Side-chain changes in a nanobody against a putative Flavobacteriaceae endonuclease

Target, the putative endonuclease: MPYVYILSNPRRTTLYINFTQDIDTCLAAHRAGTESPFTKKYILVHLIYFEPFEKIETAQARARQLKNWHRAWKWNLIMAANPKLRALSTTDAEPSSASQPYTL

Starting binder, a nanobody (VHH): QVQLAESGGGLVQAGGSLRLSCAASGRTERPVYMGWFRQAPGKERDFVAGIVAVTGLKYYADSVKGRFTITRDNYKNTLYLQMDSLKPEDTAVYYCKGYFINRETLVIRRVWGQGTLVTVSS

Co-folded model of the target and the binder:
């Protein structure tokens, strides 16, 4: 299923907006530093917002629309869905005290 | 954990209307996206309509545009599908699907309902 997704850095100062057909593979590639030199450089590896779509073309158009928004509007959209700006996970893996976090 | 239950299916003549409901029950999780899918006998499950919870943006399959309307009642946690101008090819089991964020773990859950049968006779 296609997605529009938004990544941020640990300090929540920078946004990266894009689209993908496979969100799990795409997030793993960003975390590995193999998807984008920009997200690698600025440690943009925390998923803070997403929108699922039926068609990739619709996800692409939505991502382009969101990239053109004013910065404040982007943050307002994200906070409406994720008020505490917490990192989201796309897997059902349960964390434990000794477990590997989703982001490793 | 949230559970989804569809209702409103039945037998209807071509040109008729039905309204499907999908009620979310159990522990309340934050909805991100909800949609309707359908599966005719011997066919794969096809997308019908979807709605993004935060923005209210709506998406329709080409085969149902202008005939079907998706809506969501945020207070009742209920998704609706108004089906007008029904055709025999609309005969299928209709499924509700939701994407939810668990408020504690922040894991995204993908939830399906059990389905409701719609039969459109000529």

The site spans the target's strand residues Y3 and Y49 to P52, the adjoining F53 and E54, helix residues T58, R62, L77, A80 and A81, and the loop around R86 to T90. The binder approaches it with all three CDRs and part of its framework. Residues are numbered sequentially along each chain, not by an antibody scheme. All structures and binding effects here are computed, and none is measured.

The first variant, V52I with T55S in the binder's CDR2, shows improved predicted binding over the starting design. I52 rests against the target's E51 as valine does. S55, like threonine, only grazes the target's R62 and L77, and now brushes E51 too. The contacts hardly differ, and neither change can be credited alone. Both are carried forward.

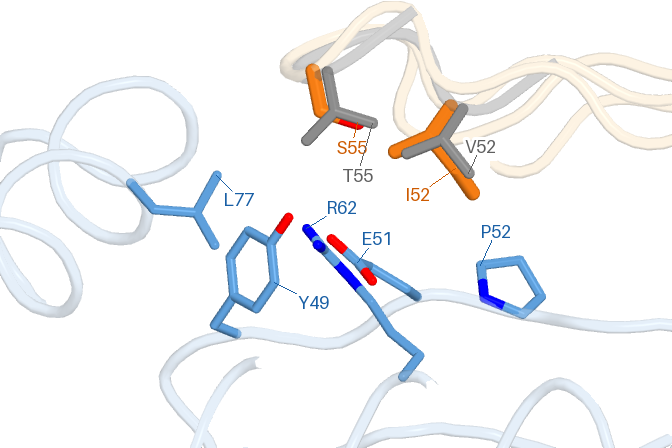
V52I and T55S near the target's E51, R62 and L77, with old side chains in gray, new ones in orange and target residues in blue. The close-ups each come from a single predicted structure, whose polar contacts are dashed; the description keeps to bonds found in a majority of the models.

Y59R, also in CDR2, leaves predicted binding about as it is. Tyrosine lies against the target's F53 and T58. Arginine keeps F53, hydrogen bonds to the backbone of P52 and forms a salt bridge with E54, while the binder's F37 loses its contact with E54. The new polar bonds may merely offset the lost packing, and Y59 stays.

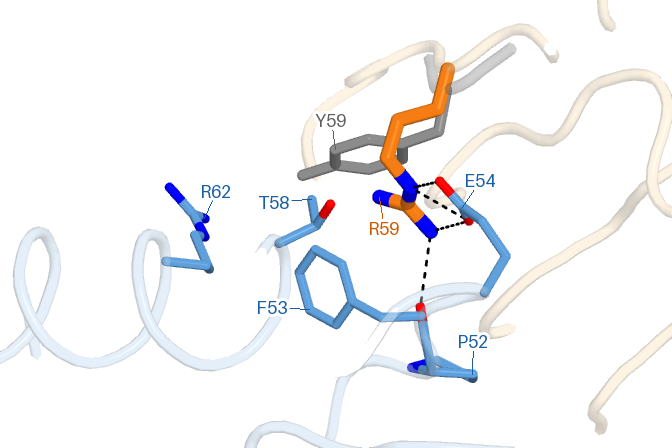
Y59R with the target's P52, F53, E54 and T58.

With Y33L in CDR1, the binder is likely to be far looser than the best design so far. Tyrosine sits against the target's P52, whereas the leucine variant has no reliable modelled placement on the target. A branched side chain may fit poorly where a flat ring can lie against proline, though no dependable contacts confirm this. Y33 is retained.

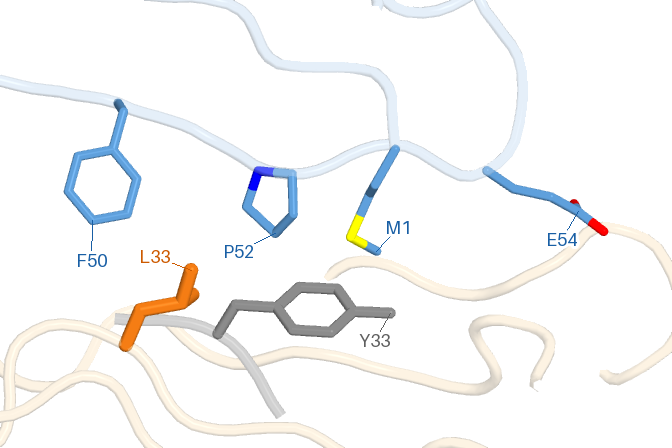
Y33L with the target's F50, P52 and E54.

The Y33E variant is predicted to leave the binder less able to bind the target. Again the complex cannot be modelled with confidence. Glutamate would put a negative charge beside the target's nonpolar P52 and near its acidic E51 and E54, a plausible cost. The change is dropped.

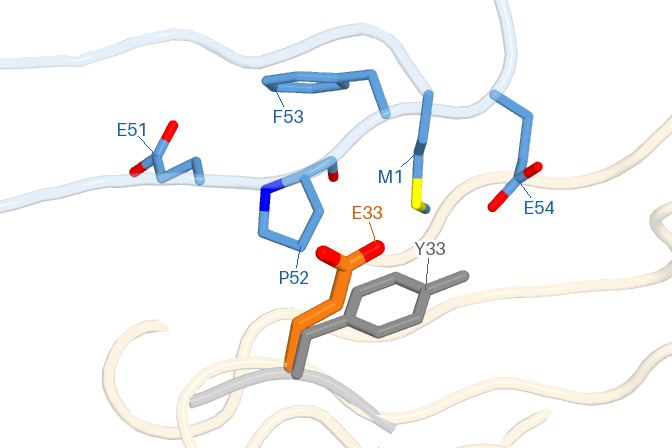
Y33E laid onto the earlier design's pose, with the target's E51, P52 and E54.

With R103L in CDR3, the best design so far is outperformed in predicted binding. Arginine has no lasting contact with the target, and leucine only skims its R86. Elsewhere, the binder's V54 gains the target's L77, I108 trades T90 for L88, and R30 loses a hydrogen bond to the backbone of A81. The benefit may come from this resettling, or from removing a positive charge near the target's R86. L103 is carried forward.

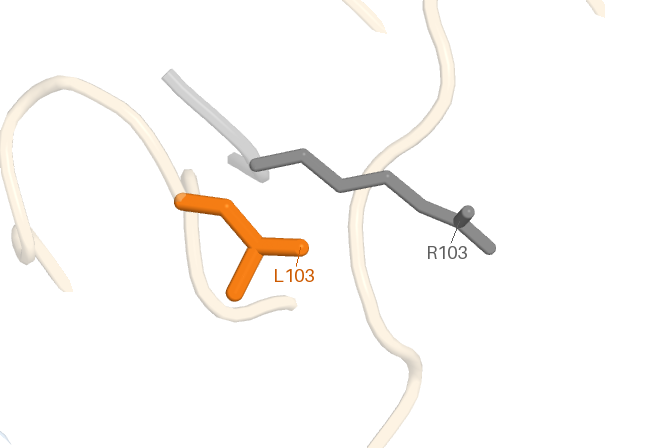
R103L, with no target residue close enough to be drawn.

The variant combining V54A in CDR2 with V107I in CDR3 shows essentially unchanged predicted binding. Valine at 54 meets the target's L77, A80 and A81, while alanine meets Y49 instead. I107 settles against the target's D92, which valine only brushes, and the binder's R110 loses its hydrogen bond to the target's Y3. This pair alone cannot distinguish neutral changes from opposing ones, and neither is kept.

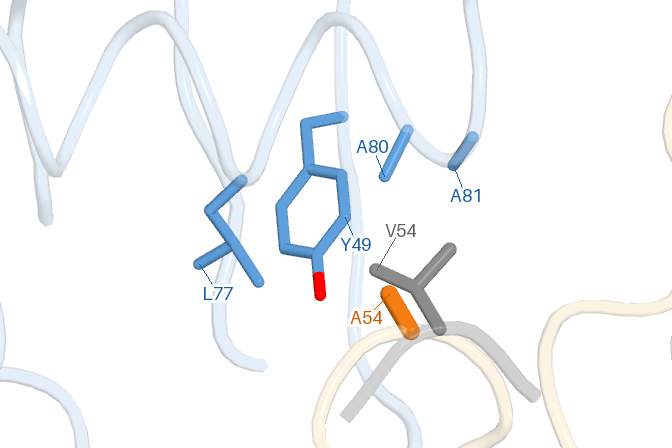
V54A with the target's Y49, L77, A80 and A81.

Y33L together with E104S in CDR3 greatly weakens predicted binding. In the best design so far, Y33 touches the target's P52 and E104 has no steady partner; the variant yields no trustworthy complex. Since Y33L alone has a similar effect, it probably accounts for the loss, and little can be inferred about serine at 104. Both are dropped.

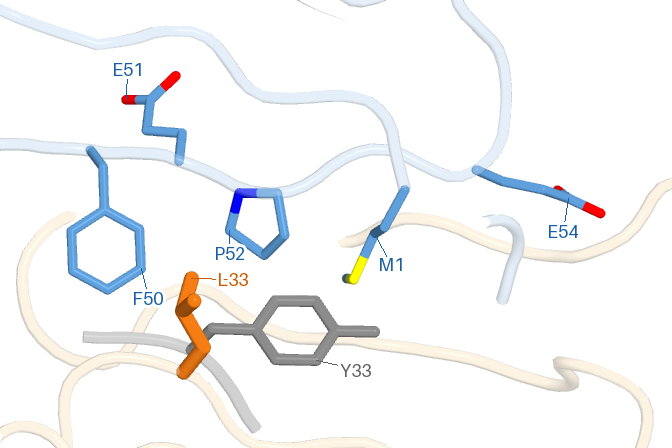
Y33L with the target's F50, E51, P52 and E54.

L106M in CDR3 likely makes the binder tighter than the best design so far. Leucine here contacts the target's R86 and forms a backbone-to-backbone hydrogen bond with S89. Methionine preserves these and also reaches L88. Its longer, flexible side chain probably covers that hydrophobic residue without disturbing the backbone pairing. M106 is carried forward.

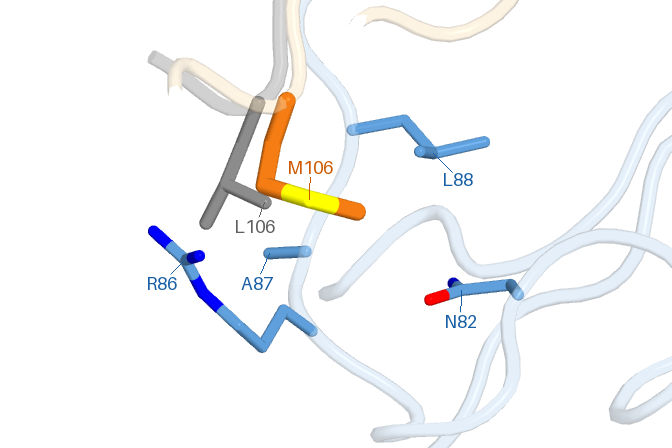
L106M with the target's R86, A87 and L88.

The V107I variant, now on its own, is expected to leave the binder about as able to bind. Valine at this stage leans on the target's T91, whereas isoleucine only grazes S89 and D92. This polar stretch seems to offer little to an extra nonpolar carbon, so V107 stays.

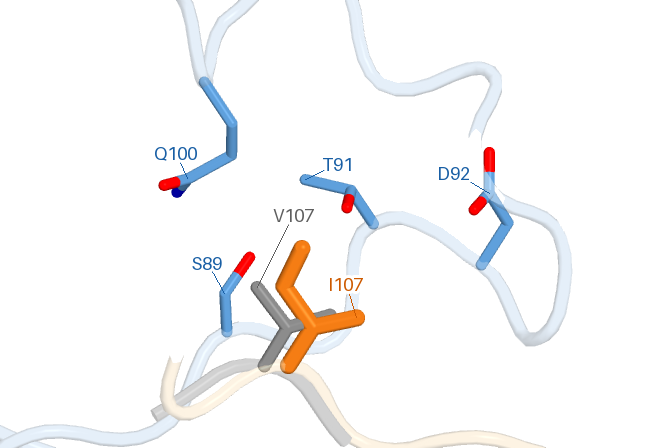
V107I with the target's S89, T91 and D92.

With V54A alone, the best design so far is roughly matched in predicted binding. Valine's packing against the target's L77, A80 and A81 gives way to faint contact with Y49, L77 and A80. That this costs so little suggests the helix contact is a minor contributor. V54 is retained.

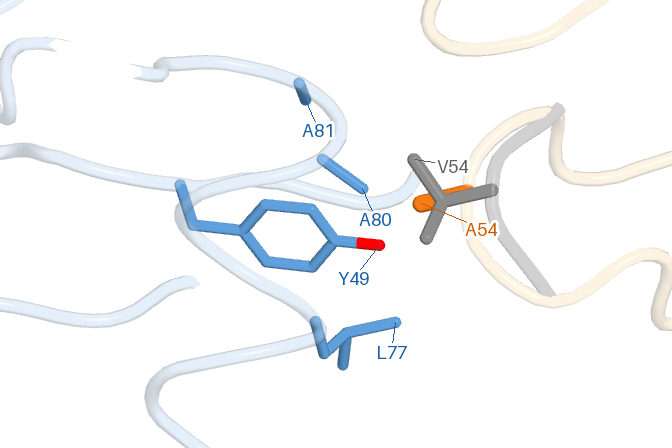
V54A with the target's Y49, L77, A80 and A81.

The A53V variant, in CDR2, shows about the same predicted binding. Neither alanine nor valine makes steady contact with the target, so the added bulk apparently has nothing to engage. A53 stays.

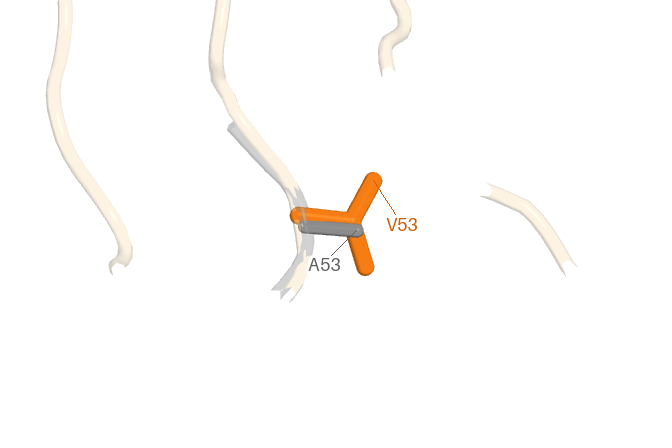
A53V, with no target residue near enough to appear.

Y59N leaves predicted binding roughly where it is. Asparagine only brushes the target's F53 and T58, which tyrosine packs against, but the binder's L57 picks up F53 and may compensate. Together with Y59R, this suggests that position 59 does not need an aromatic ring. With no gain, Y59 remains.

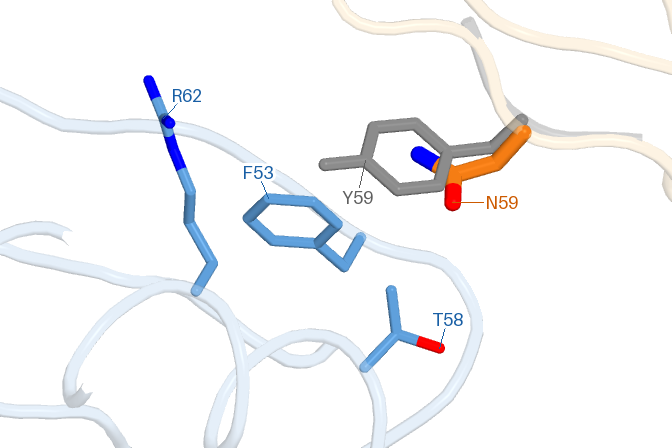
Y59N with the target's F53, T58 and R62.

With Y33A, the binder is likely to be tighter than the best design so far. Alanine still touches the target's P52, so that contact does not require the ring. Size alone cannot explain this position, since the larger tyrosine is tolerated while leucine and glutamate, tried on an earlier background, are not. Perhaps a methyl group or a flat ring fits against the proline, with the methyl allowing an easier approach, but the contacts do not settle it. A33 is carried forward.

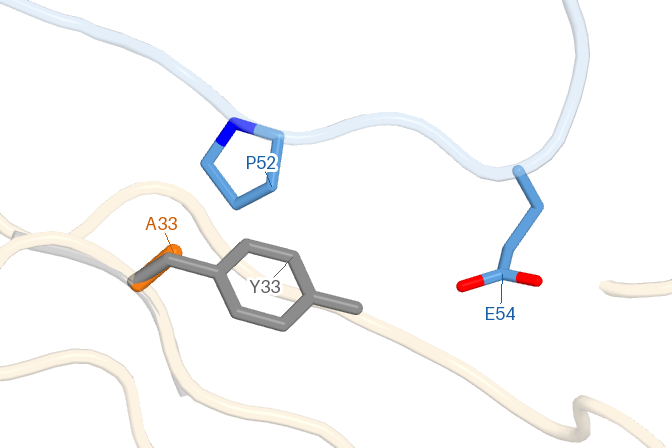
Y33A with the target's P52 and E54.

The I108L variant, in CDR3, is predicted to leave the binder less able to bind. Isoleucine lies against the target's F50 and L88 and pairs its backbone with S89. Leucine keeps F50 and the pairing but exchanges L88 for the more polar T90, and the binder's V54 loses L77. Moving the branch point outward seems to spoil the hydrophobic fit, despite a new backbone hydrogen bond from the binder's E104 to the target's R86. I108 stays.

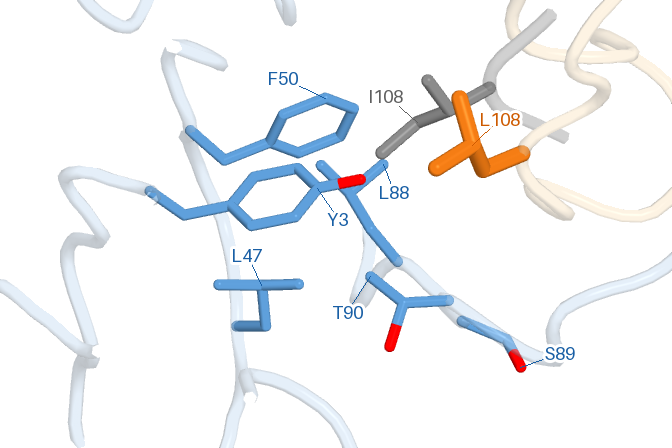
I108L with the target's F50, L88, S89 and T90.

With Y99P in CDR3, the best design so far remains much the better predicted binder. Tyrosine spans the target's M1, Y3, F50 and P52, while proline reaches only F50. The binder's R30 and V54 also lose packing around the target's helix, and a new salt bridge from its K97 to the target's E94 does not make up the difference. The missing aromatic surface is a likely cause, and proline may also distort the backbone. Y99 is retained.

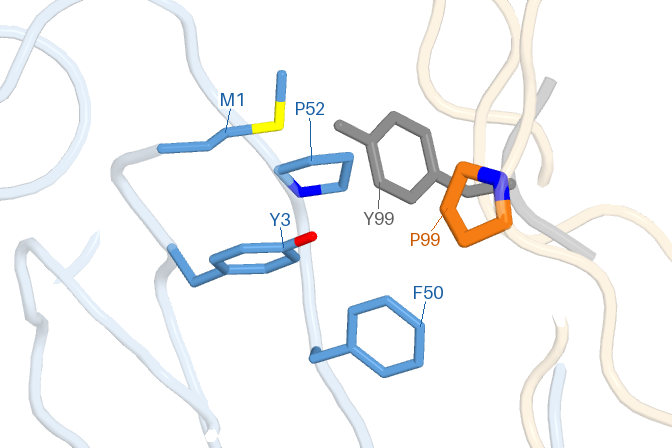
Y99P with the target's M1, Y3, F50 and P52.

The R110K variant, in CDR3, shows little change in predicted binding. Arginine hydrogen bonds to the target's Y3, which lysine only grazes, and the binder's V107 gains contact with T91. That hydrogen bond appears dispensable, at least when the positive charge is preserved. R110 stays.

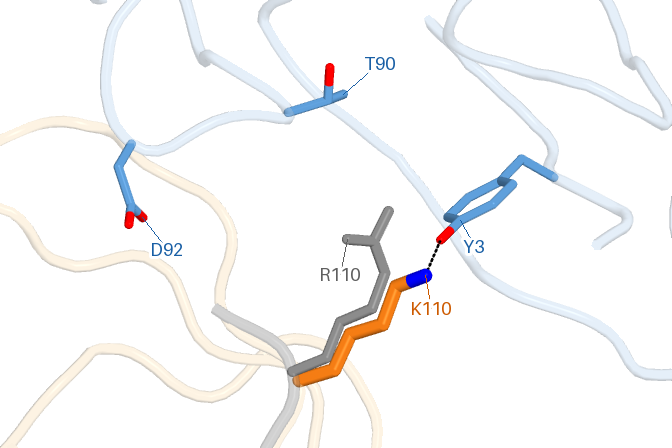
R110K with the target's Y3, T90 and D92.

I101L in CDR3 sharply weakens predicted binding. Isoleucine nestles among the target's F50, A81 and L88, but leucine keeps only L88. The binder also loses V54's contact with L77, Y59's with T58 and R110's hydrogen bond to Y3, although R30 and Y59 gain hydrogen bonds to the target's backbone. As at 108, the two isomers differ in shape alone, which suggests that branching close to the backbone suits this surface. I101 is retained.

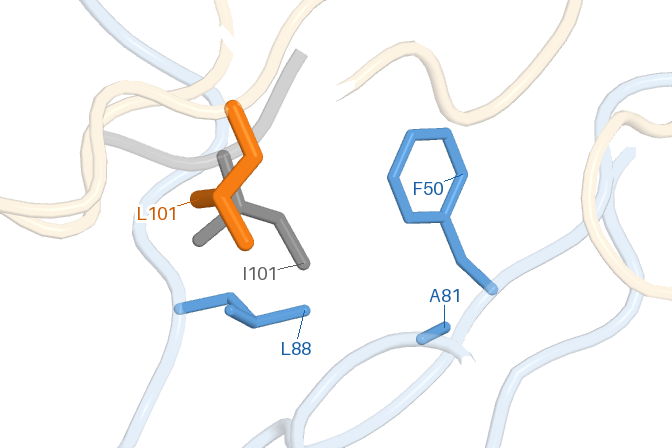
I101L with the target's F50, A81 and L88.

With Y99K, the binder is likely to be far looser than the best design so far. Tyrosine's broad contact with the target's M1, Y3, F50 and P52 gives way to a complex that cannot be placed reliably. A slender, charged lysine is probably a poor substitute on this largely nonpolar patch. Taken with the proline result, this points to a need for the ring, and Y99 stays.

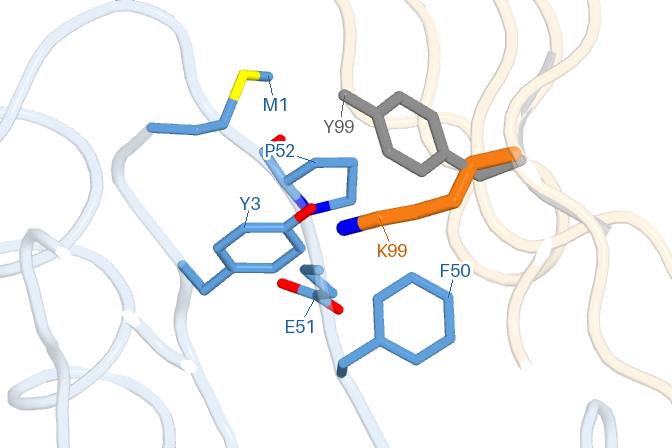
Y99K laid onto the earlier design's pose, with the target's M1, Y3, F50 and P52.

The best design overall carries Y33A, V52I, T55S, R103L and L106M. It is predicted to bind far better than the starting design, with a confidently modelled interface.

Final binder: QVQLAESGGGLVQAGGSLRLSCAASGRTERPVAMGWFRQAPGKERDFVAGIIAVSGLKYYADSVKGRFTITRDNYKNTLYLQMDSLKPEDTAVYYCKGYFINLETMVIRRVWGQGTLVTVSS

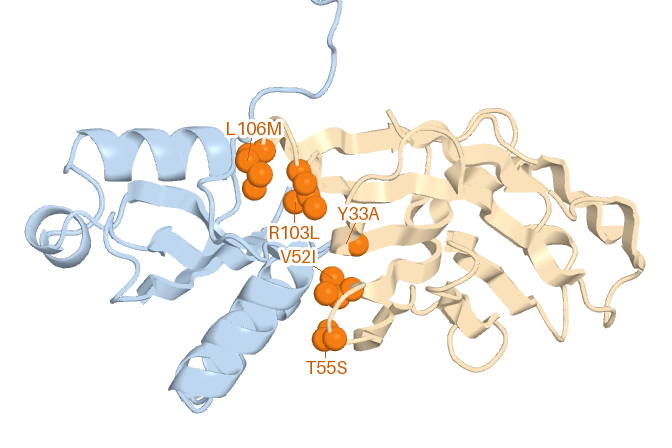
The whole final complex, with the target in pale blue, the binder in pale orange and side chains that differ from the start as orange spheres.

The predictions favor a binder that covers the target's hydrophobic surface around F50, P52 and L88 with closely fitting side chains. CDR3 appears to carry most of this: tyrosine at 99 across the target's M1, Y3, F50 and P52, isoleucine at 101 and 108 against F50 and L88, and methionine at 106 reaching L88. The backbones of the binder's 106 and 108 pair with the target's S89. The predictions also favor alanine at 33 against P52, leucine over arginine at 103, and I52 with S55, known only as a pair.

Binder positions 53, 54, 59, 107 and 110 tolerate the substitutions tried, and an added salt bridge to the target's E54 brings no predicted gain. The changes to avoid, on these predictions, are proline or lysine at 99, leucine or glutamate at 33, and leucine at 101 or 108, however conservative that swap looks.